The target is a DUF3237 domain-containing protein from Eubacteriales, possibly a single domain of it.

Target sequence: MRRRARRRYTETVQNQSGGDSAVFPQQQTKEALSVQEVLTIWVDLADTYEVQGASGMARLLPFTGRAEGPDFTGVILPGGVDTQRRAPGGCLHLSARYMLEGTDSSGAACRIFVENNAVTDADGKFRKTQPAILTDSPVLAWLESARLEGTLTSREKGVVIRIFARPQP

The site consists of an exposed strand edge, a neighbouring sheet surface and the surrounding loops. The starting design is a 73-residue minibinder.

Starting sequence: MKYTLDEAIMKVLNGKLSNKEFIEYLREFVRETPEAKVDVEKEEDYYILIIEYGGKKYKFAVTEEDLEIVLSD

Predicted structure:
């Protein structure tokens, strides 16, 4: 019998592995960079499925939602899911994979595939993520090679994901 | 204005403007573009500066210090 699903997307691990587990270099965040938010994604969490095994915990968080940015508006297609894992004594990892479908700023229909990865920070929270993007939109194609950074913020029915483009080194 | 907003954004992303130069560009843009609608949202560790202009909604992650520069007289 599996545990009943829970809607705690931002649950964090208090007992953290030592050392630097940040997804990107700390000095980049200290520069207080002005970065363009290229997508805001409102994630609506559904039921959460979790299992605790001897070798760790796994959690699946299916979701729906919508997204917008200066050059895109659309929705999350069915099948969006966040897969979370934790080894005994380890940090919590997430990997979310989903397809957006909508309209780019040229008026053309398009899709955006997002894979977003993170580990908990020193406070045991998912604050910053490493997103990767593929798209069939010529307007948005530059996102495939851009330096992308994501953030997560809790909300009543899920999370807000913000994806930023940062200056190239 | 030396650049359009879209040009300035691409220049800073491509390393052809510094962050300081981009913040000063945004200050000038806000002053010289009264038709642009400017809003601010606070996140836990930073601010989101929102500029609605030309049918687009631009969002920038900024520190409090940079936000004060952009919105200063």

The binder's third strand pairs with the target backbone at V35 and E37. Its first helix lies against target Q36, W142 and A165, and its charged side chains meet target D71, R127 and R162. All structures and outcomes here come from computation, not experiment. Each mutant is made from the current lead, initially the starting design, and compared with it.

K59H/A61T/V62L is predicted to bind far more loosely than the current lead. Binder K59 and A61 supply the backbone hydrogen bonds to target E37 and V35, while V62 only grazes target S34. The mutant cannot be placed reliably on the target. Strand pairing may be disturbed, but no single edit can be blamed.

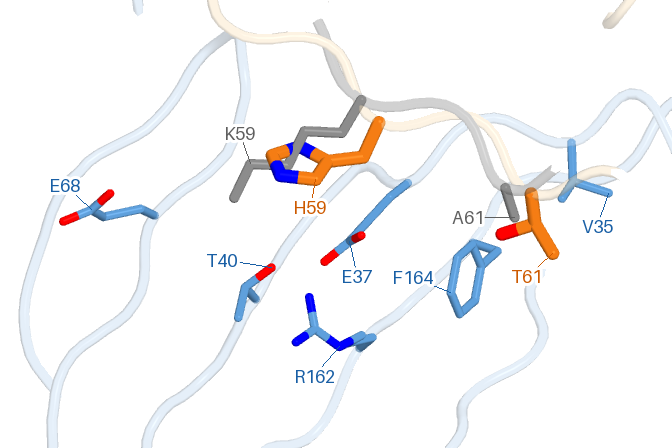
K59H and A61T near target V35, E37, R162 and F164, with old side chains in gray, new ones in orange and target residues in blue. In every panel, a dashed line is a polar contact in that particular model; the text goes by what most predictions agree on, which may be fewer bonds.

Under N19Y/I48A/F60I, modelled binding is worse. Binder position 19 leaves target L33, position 48 leaves target R162 and F164, and position 60 keeps only a faint touch on target V35 and Q36. The binder moves, and its E41 and E43 lose their salt bridges to R162. New contacts with target W142 and P70 apparently do not make up for these losses.

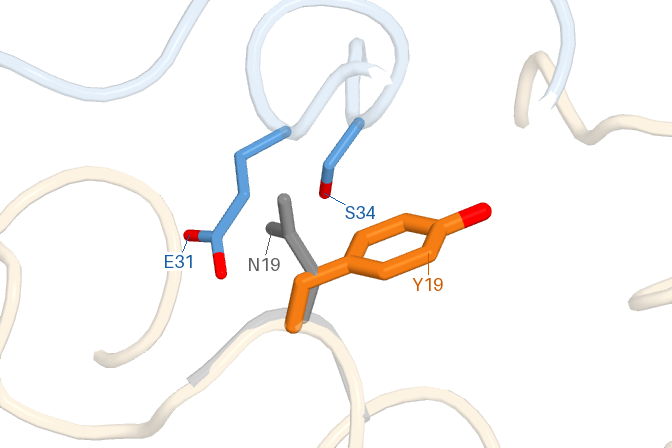
N19Y near target E31 and S34, with the old binder laid onto the new pose.

Following T33N, the binder is expected to hold the target about as tightly as the current lead. Neither side chain at this binder loop position makes a lasting contact with the target, which probably explains the indifference. The edit is not kept.

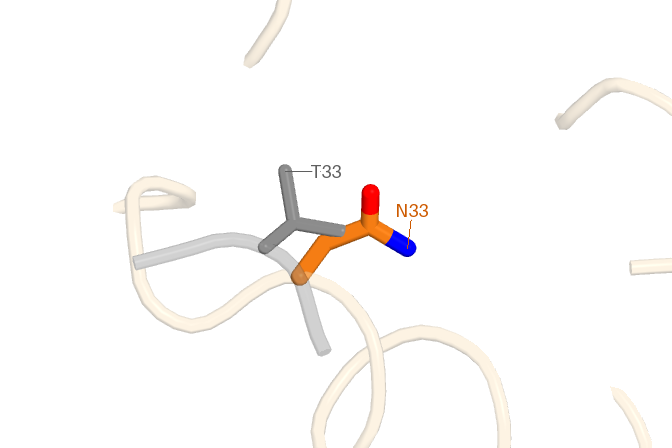
T33N, with no target residue close enough to be drawn.

The K56M mutant is predicted to show far weaker binding. Binder K56 forms a salt bridge with target D71, and without it the model finds no dependable binding arrangement. Methionine is similarly long and flexible but uncharged, so the positive charge is probably what matters.

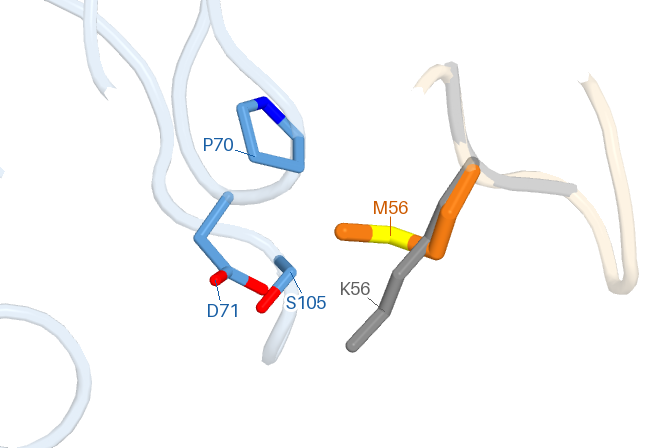
K56M near target P70, D71 and S105, with the mutant laid onto the earlier design's pose.

With V12F/K56R/A61G, the computed interaction is more favourable, and this mutant becomes the current lead. Binder V12 only brushes target P167, whereas the larger F12 rests against both P167 and S34. R56 preserves the salt bridge to target D71. G61 gives up contact with target F164 but keeps the backbone bond to V35. As the binder resettles, its N19 gains hydrogen bonds to target S34, while its I9 and L13 ease off target Q36 and R166 respectively. The aromatic ring is a plausible contributor, though the gain belongs to the three edits together.

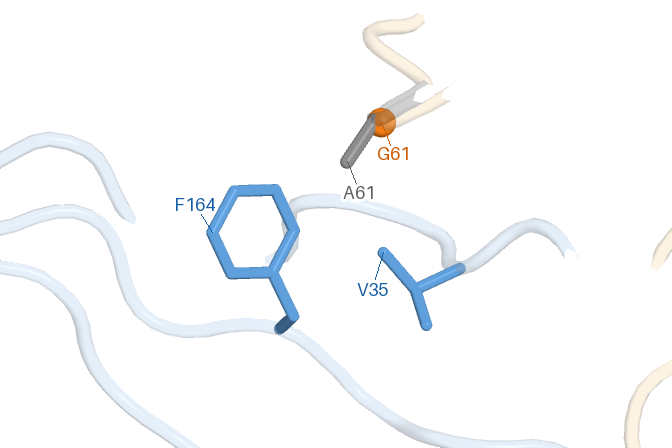
A61G near target V35 and F164.

R56M leaves the binder far weaker in the prediction. The methionine leans on target P70 in place of the salt bridge to D71, and the displaced binder loses the packing of its Y46 against target T151. As with K56M, a nonpolar side chain seems a poor substitute for the charge pair.

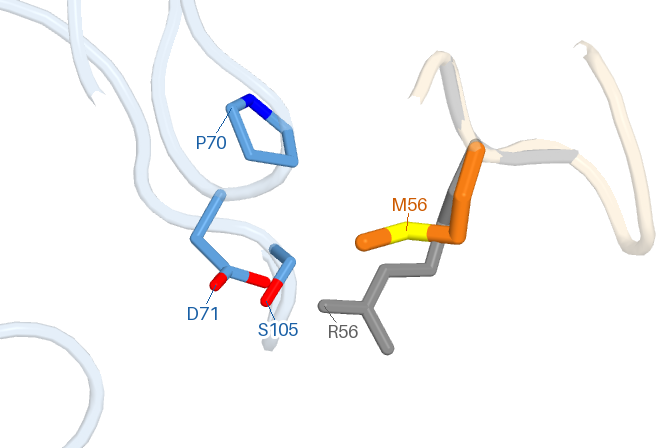
R56M near target P70, D71 and S105, with the old binder laid onto the new pose.

Y58N is predicted to bind more tightly and becomes the current lead. The binder's tyrosine makes only glancing contact with target Q36, whereas asparagine hydrogen-bonds to it. A short amide, able to both donate and accept hydrogen bonds, appears to suit this glutamine better than a bulky ring does.

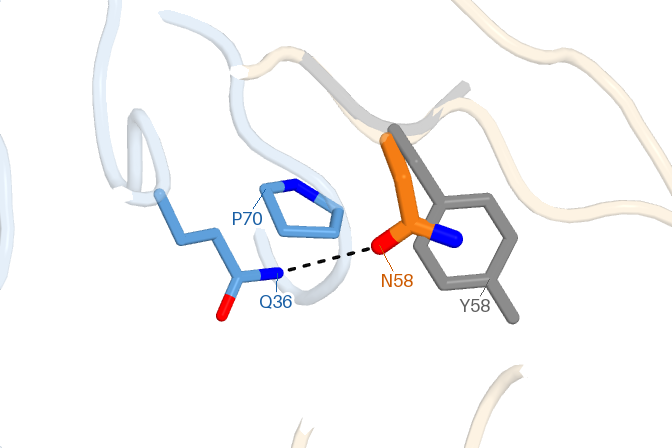
Y58N near target Q36 and P70.

Under N19M, computed binding is worse. Binder N19 sits against target L33 and hydrogen-bonds to both the backbone and side chain of S34. Methionine merely lies against S34, and binder F12 loses its own contact with that serine. New contacts appear with target R7 and Q14, but they seem not to repay the lost hydrogen bonds.

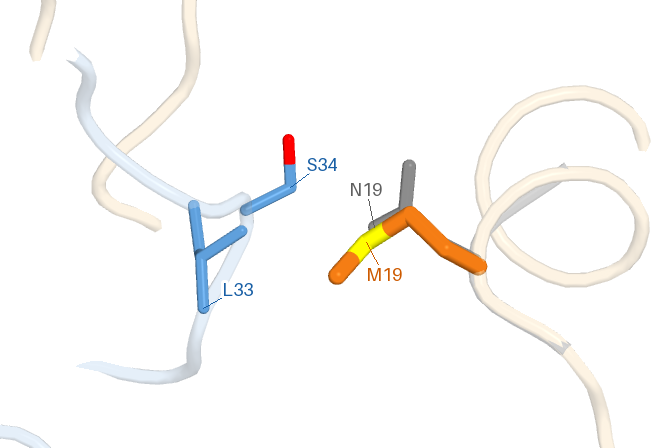
N19M near target L33 and S34, with the old binder laid onto the new pose.

Following G61K, predicted binding stays about level, and the edit is not kept. The lysine retains the backbone bond to target V35, lies along V35 and F164, and forms a salt bridge with target E149. Meanwhile binder I48 loses contact with target R162. The gains and the loss may cancel. Position 61 evidently has room for a long side chain, but extra contacts need not improve a design.

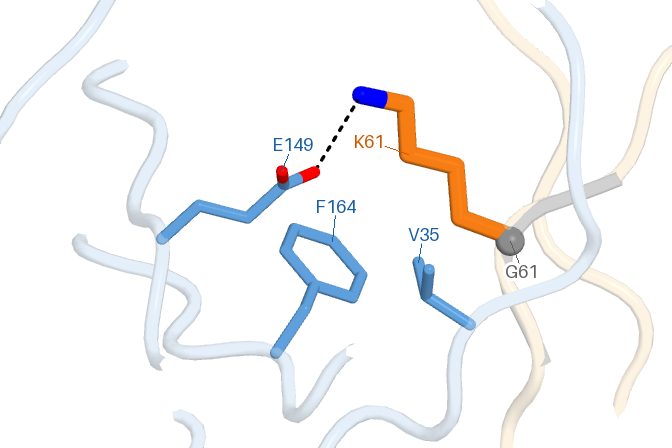
G61K near target V35, E149 and F164, with the old binder laid onto the new pose.

The F12N/E43T/I48K mutant is expected to show far weaker binding. No trustworthy complex emerges. The edits remove the binder's ring from target S34 and P167, take away a salt bridge to target R162, and put a positive charge where I48 touches that same arginine. Any of these could be costly, and their effects cannot be separated.

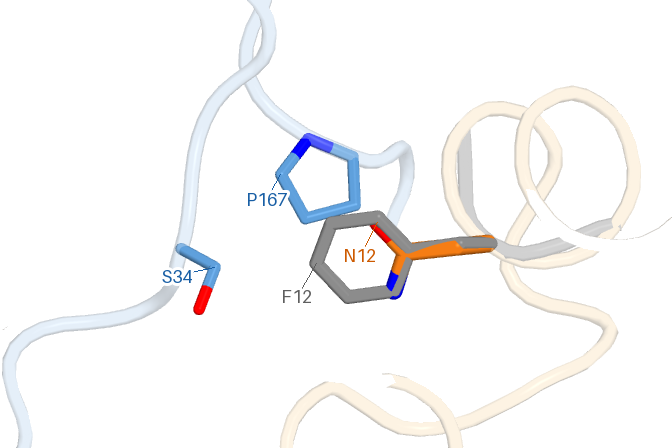
F12N near target S34 and P167, with the mutant laid onto the earlier design's pose.

With V40A, the modelled interaction is more favourable, and the mutant becomes the current lead. Neither valine nor alanine at this position in the binder's first strand stays in touch with the target. The binder does sit differently, so the effect may be indirect, but the contacts do not explain it.

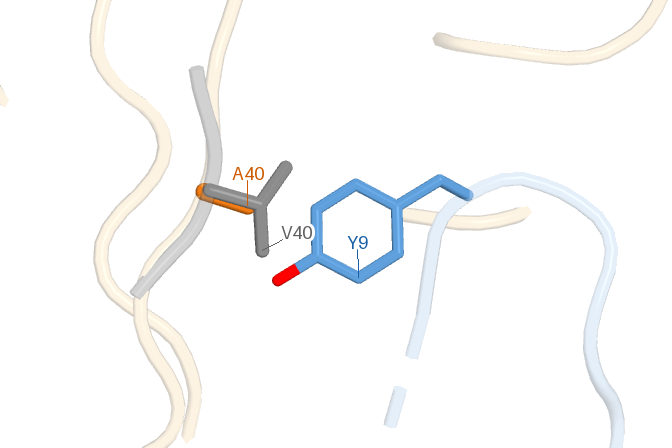
V40A near target Y9, with the old binder laid onto the new pose.

I9V/L13V/I48V leaves the binder about equally good in the prediction and is not carried forward. Binder V9 sits more firmly on target Q36 than I9 does. V13 loses target A165 but keeps Q36, W142 and the backbone bond to Q168, and V48 keeps target R162 but loses F164. With the binder repositioned, its K59 gains a hydrogen bond to target T40 and its N58 loses the one to Q36. Smaller hydrophobic side chains appear tolerable here, at least in combination.

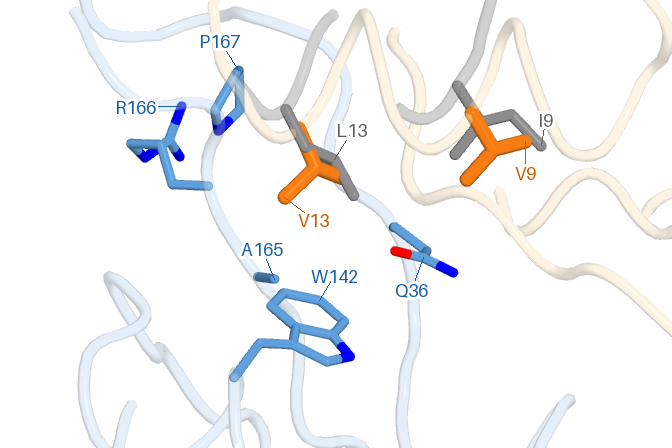
L13V and I9V near target Q36, W142, A165, R166 and P167.

R56Q is predicted to bind more loosely than the current lead. The binder moves, and the glutamine hydrogen-bonds to the backbone of target P70 instead of forming a salt bridge with D71. The penalty is milder than for methionine, which suggests that a neutral polar group recovers only part of what the charge provides.

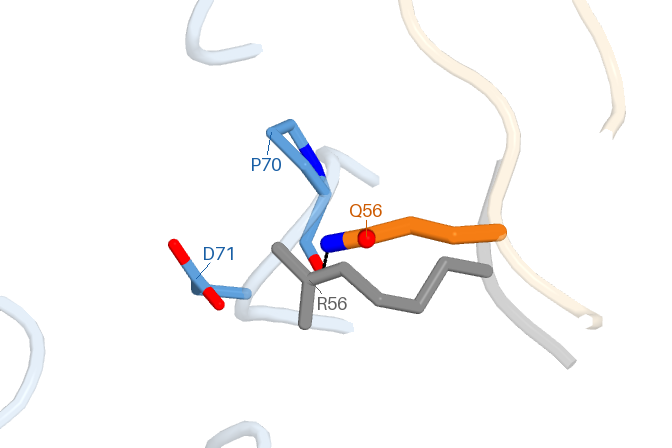
R56Q near target P70 and D71.

Under F12S/Y46K/T63N, computed binding is far worse. Binder S12 loses target S34 and scarcely reaches P167. Binder Y46 lies against target F24, T151 and F164 and hydrogen-bonds to T151, whereas lysine only skims T151. N63 gives up the contact with target A32, and in the altered complex binder I48 comes away from target R162. Losing both aromatic rings is a likely cause, though neither loss is tested alone.

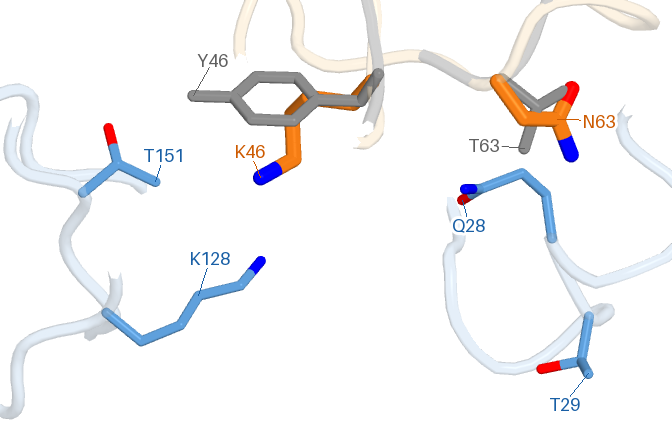
Y46K and T63N near target Q28, T29, K128 and T151, with the old binder laid onto the new pose.

Following K16E, the binder is expected to bind about as tightly as the current lead, which stays in place. The binder's position changes, but neither residue at this loop site engages the target consistently. That is probably why even a charge reversal makes little difference.

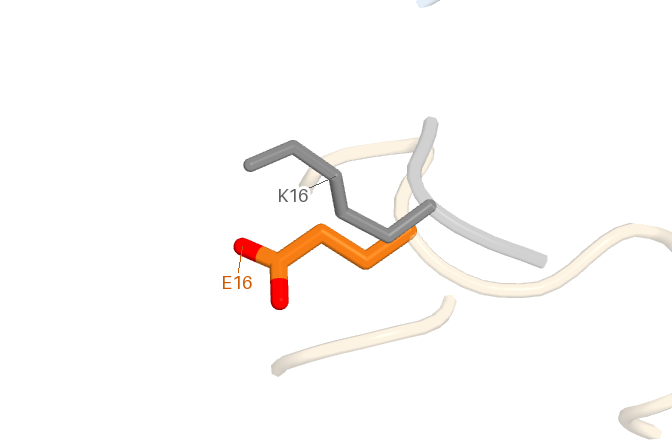
K16E, with no target residue close enough to be drawn.

The F12K/K20R/V30L mutant is predicted to show far weaker binding. Binder K12 trades the ring's packing against target S34 and P167 for a hydrogen bond to the S34 backbone. The binder moves, its K59 gaining a bond to target T40 and its N58 losing the one to Q36. Positions 20 and 30 lack stable target contacts before and after, so suspicion falls on F12K, although effects on the binder's fold remain possible.

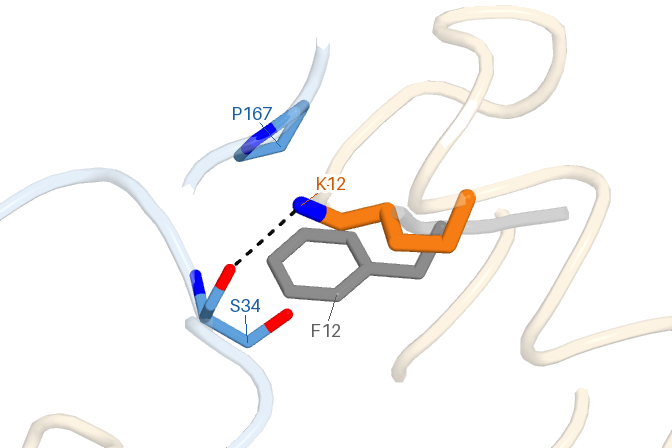
F12K near target S34 and P167.

With F60H/E64D/L71A, the modelled interaction is strongly disfavoured. Binder H60 hydrogen-bonds to target Q36 where phenylalanine provides packing. In the rearranged complex, binder N58 loses its bond to Q36 and I9 moves against that residue. Position 64 stays clear of the target, and A71 just grazes target Y9. Histidine may compete with N58, or the other edits may unsettle the binder's third helix.

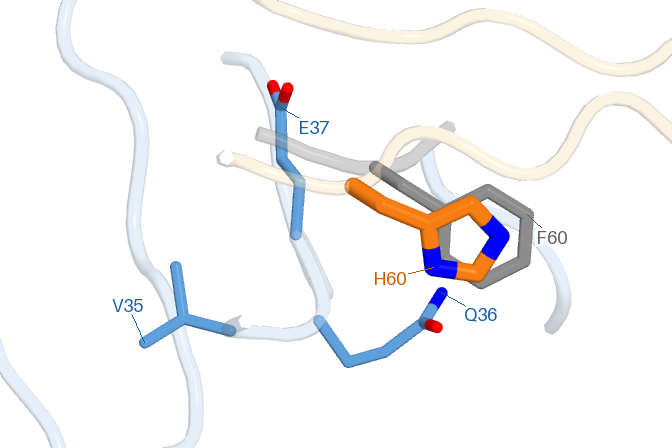
F60H near target V35, Q36 and E37.

I48D leaves the binder far weaker in the prediction, with no convincing bound arrangement. Binder I48 covers target R162 and F164. Although aspartate could in principle pair with the arginine, this spot seems to need a nonpolar side chain. That reading fits the tolerated mutant containing valine here and the poorer ones containing lysine or the much smaller alanine.

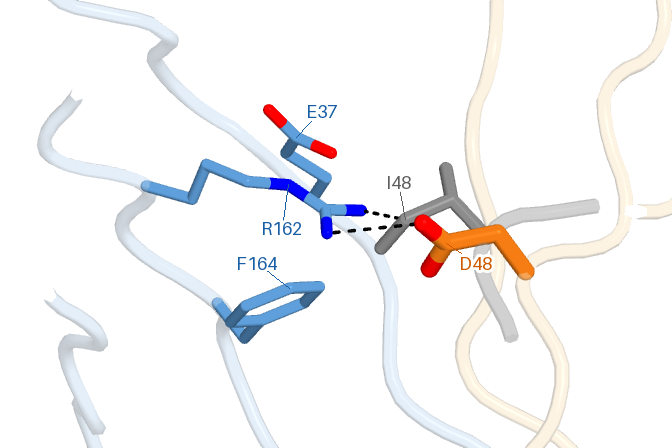
I48D near target E37, R162 and F164.

The best design overall carries V12F/V40A/K56R/Y58N/A61G. It is predicted to bind far better than the starting design, and its interface is modelled with confidence.

Final sequence: MKYTLDEAIMKFLNGKLSNKEFIEYLREFVRETPEAKVDAEKEEDYYILIIEYGGRKNKFGVTEEDLEIVLSD

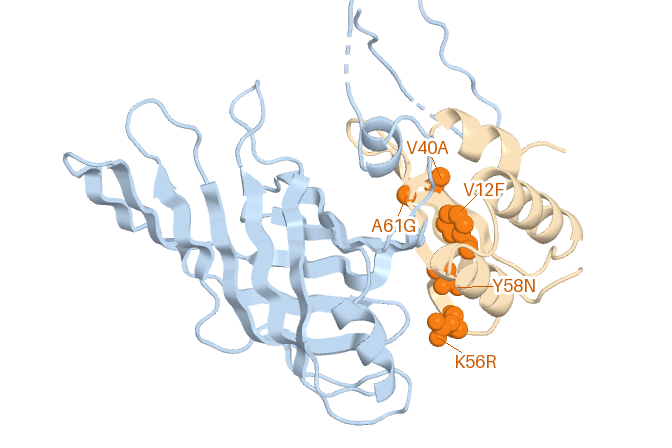
The whole final complex, with the target in pale blue, the binder in pale orange and side chains that differ from the start as orange spheres.

The predictions favour a binder that pairs with the target backbone at V35 and E37 through positions 61 and 59, with some side-chain freedom at 61. Single edits support a positive charge at binder position 56 facing target D71, asparagine at 19 for target S34, asparagine at 58 for target Q36, and a branched hydrophobic residue at 48 beside target R162 and F164. Alanine at 40 is also favoured, for unclear reasons.

Combined edits suggest, less firmly, keeping aromatic rings at binder position 12 against target S34 and P167, at 46 against target F24, T151 and F164, and at 60 against target Q36. The final model also retains a hydrophobic residue at 13 beside target W142, and glutamates at 41, 43 and 44 facing target R162 and R127. The predictions argue against neutralising position 56, putting a charge at 48, replacing the amide at 19 with a nonpolar group, or exchanging the aromatic rings for polar side chains.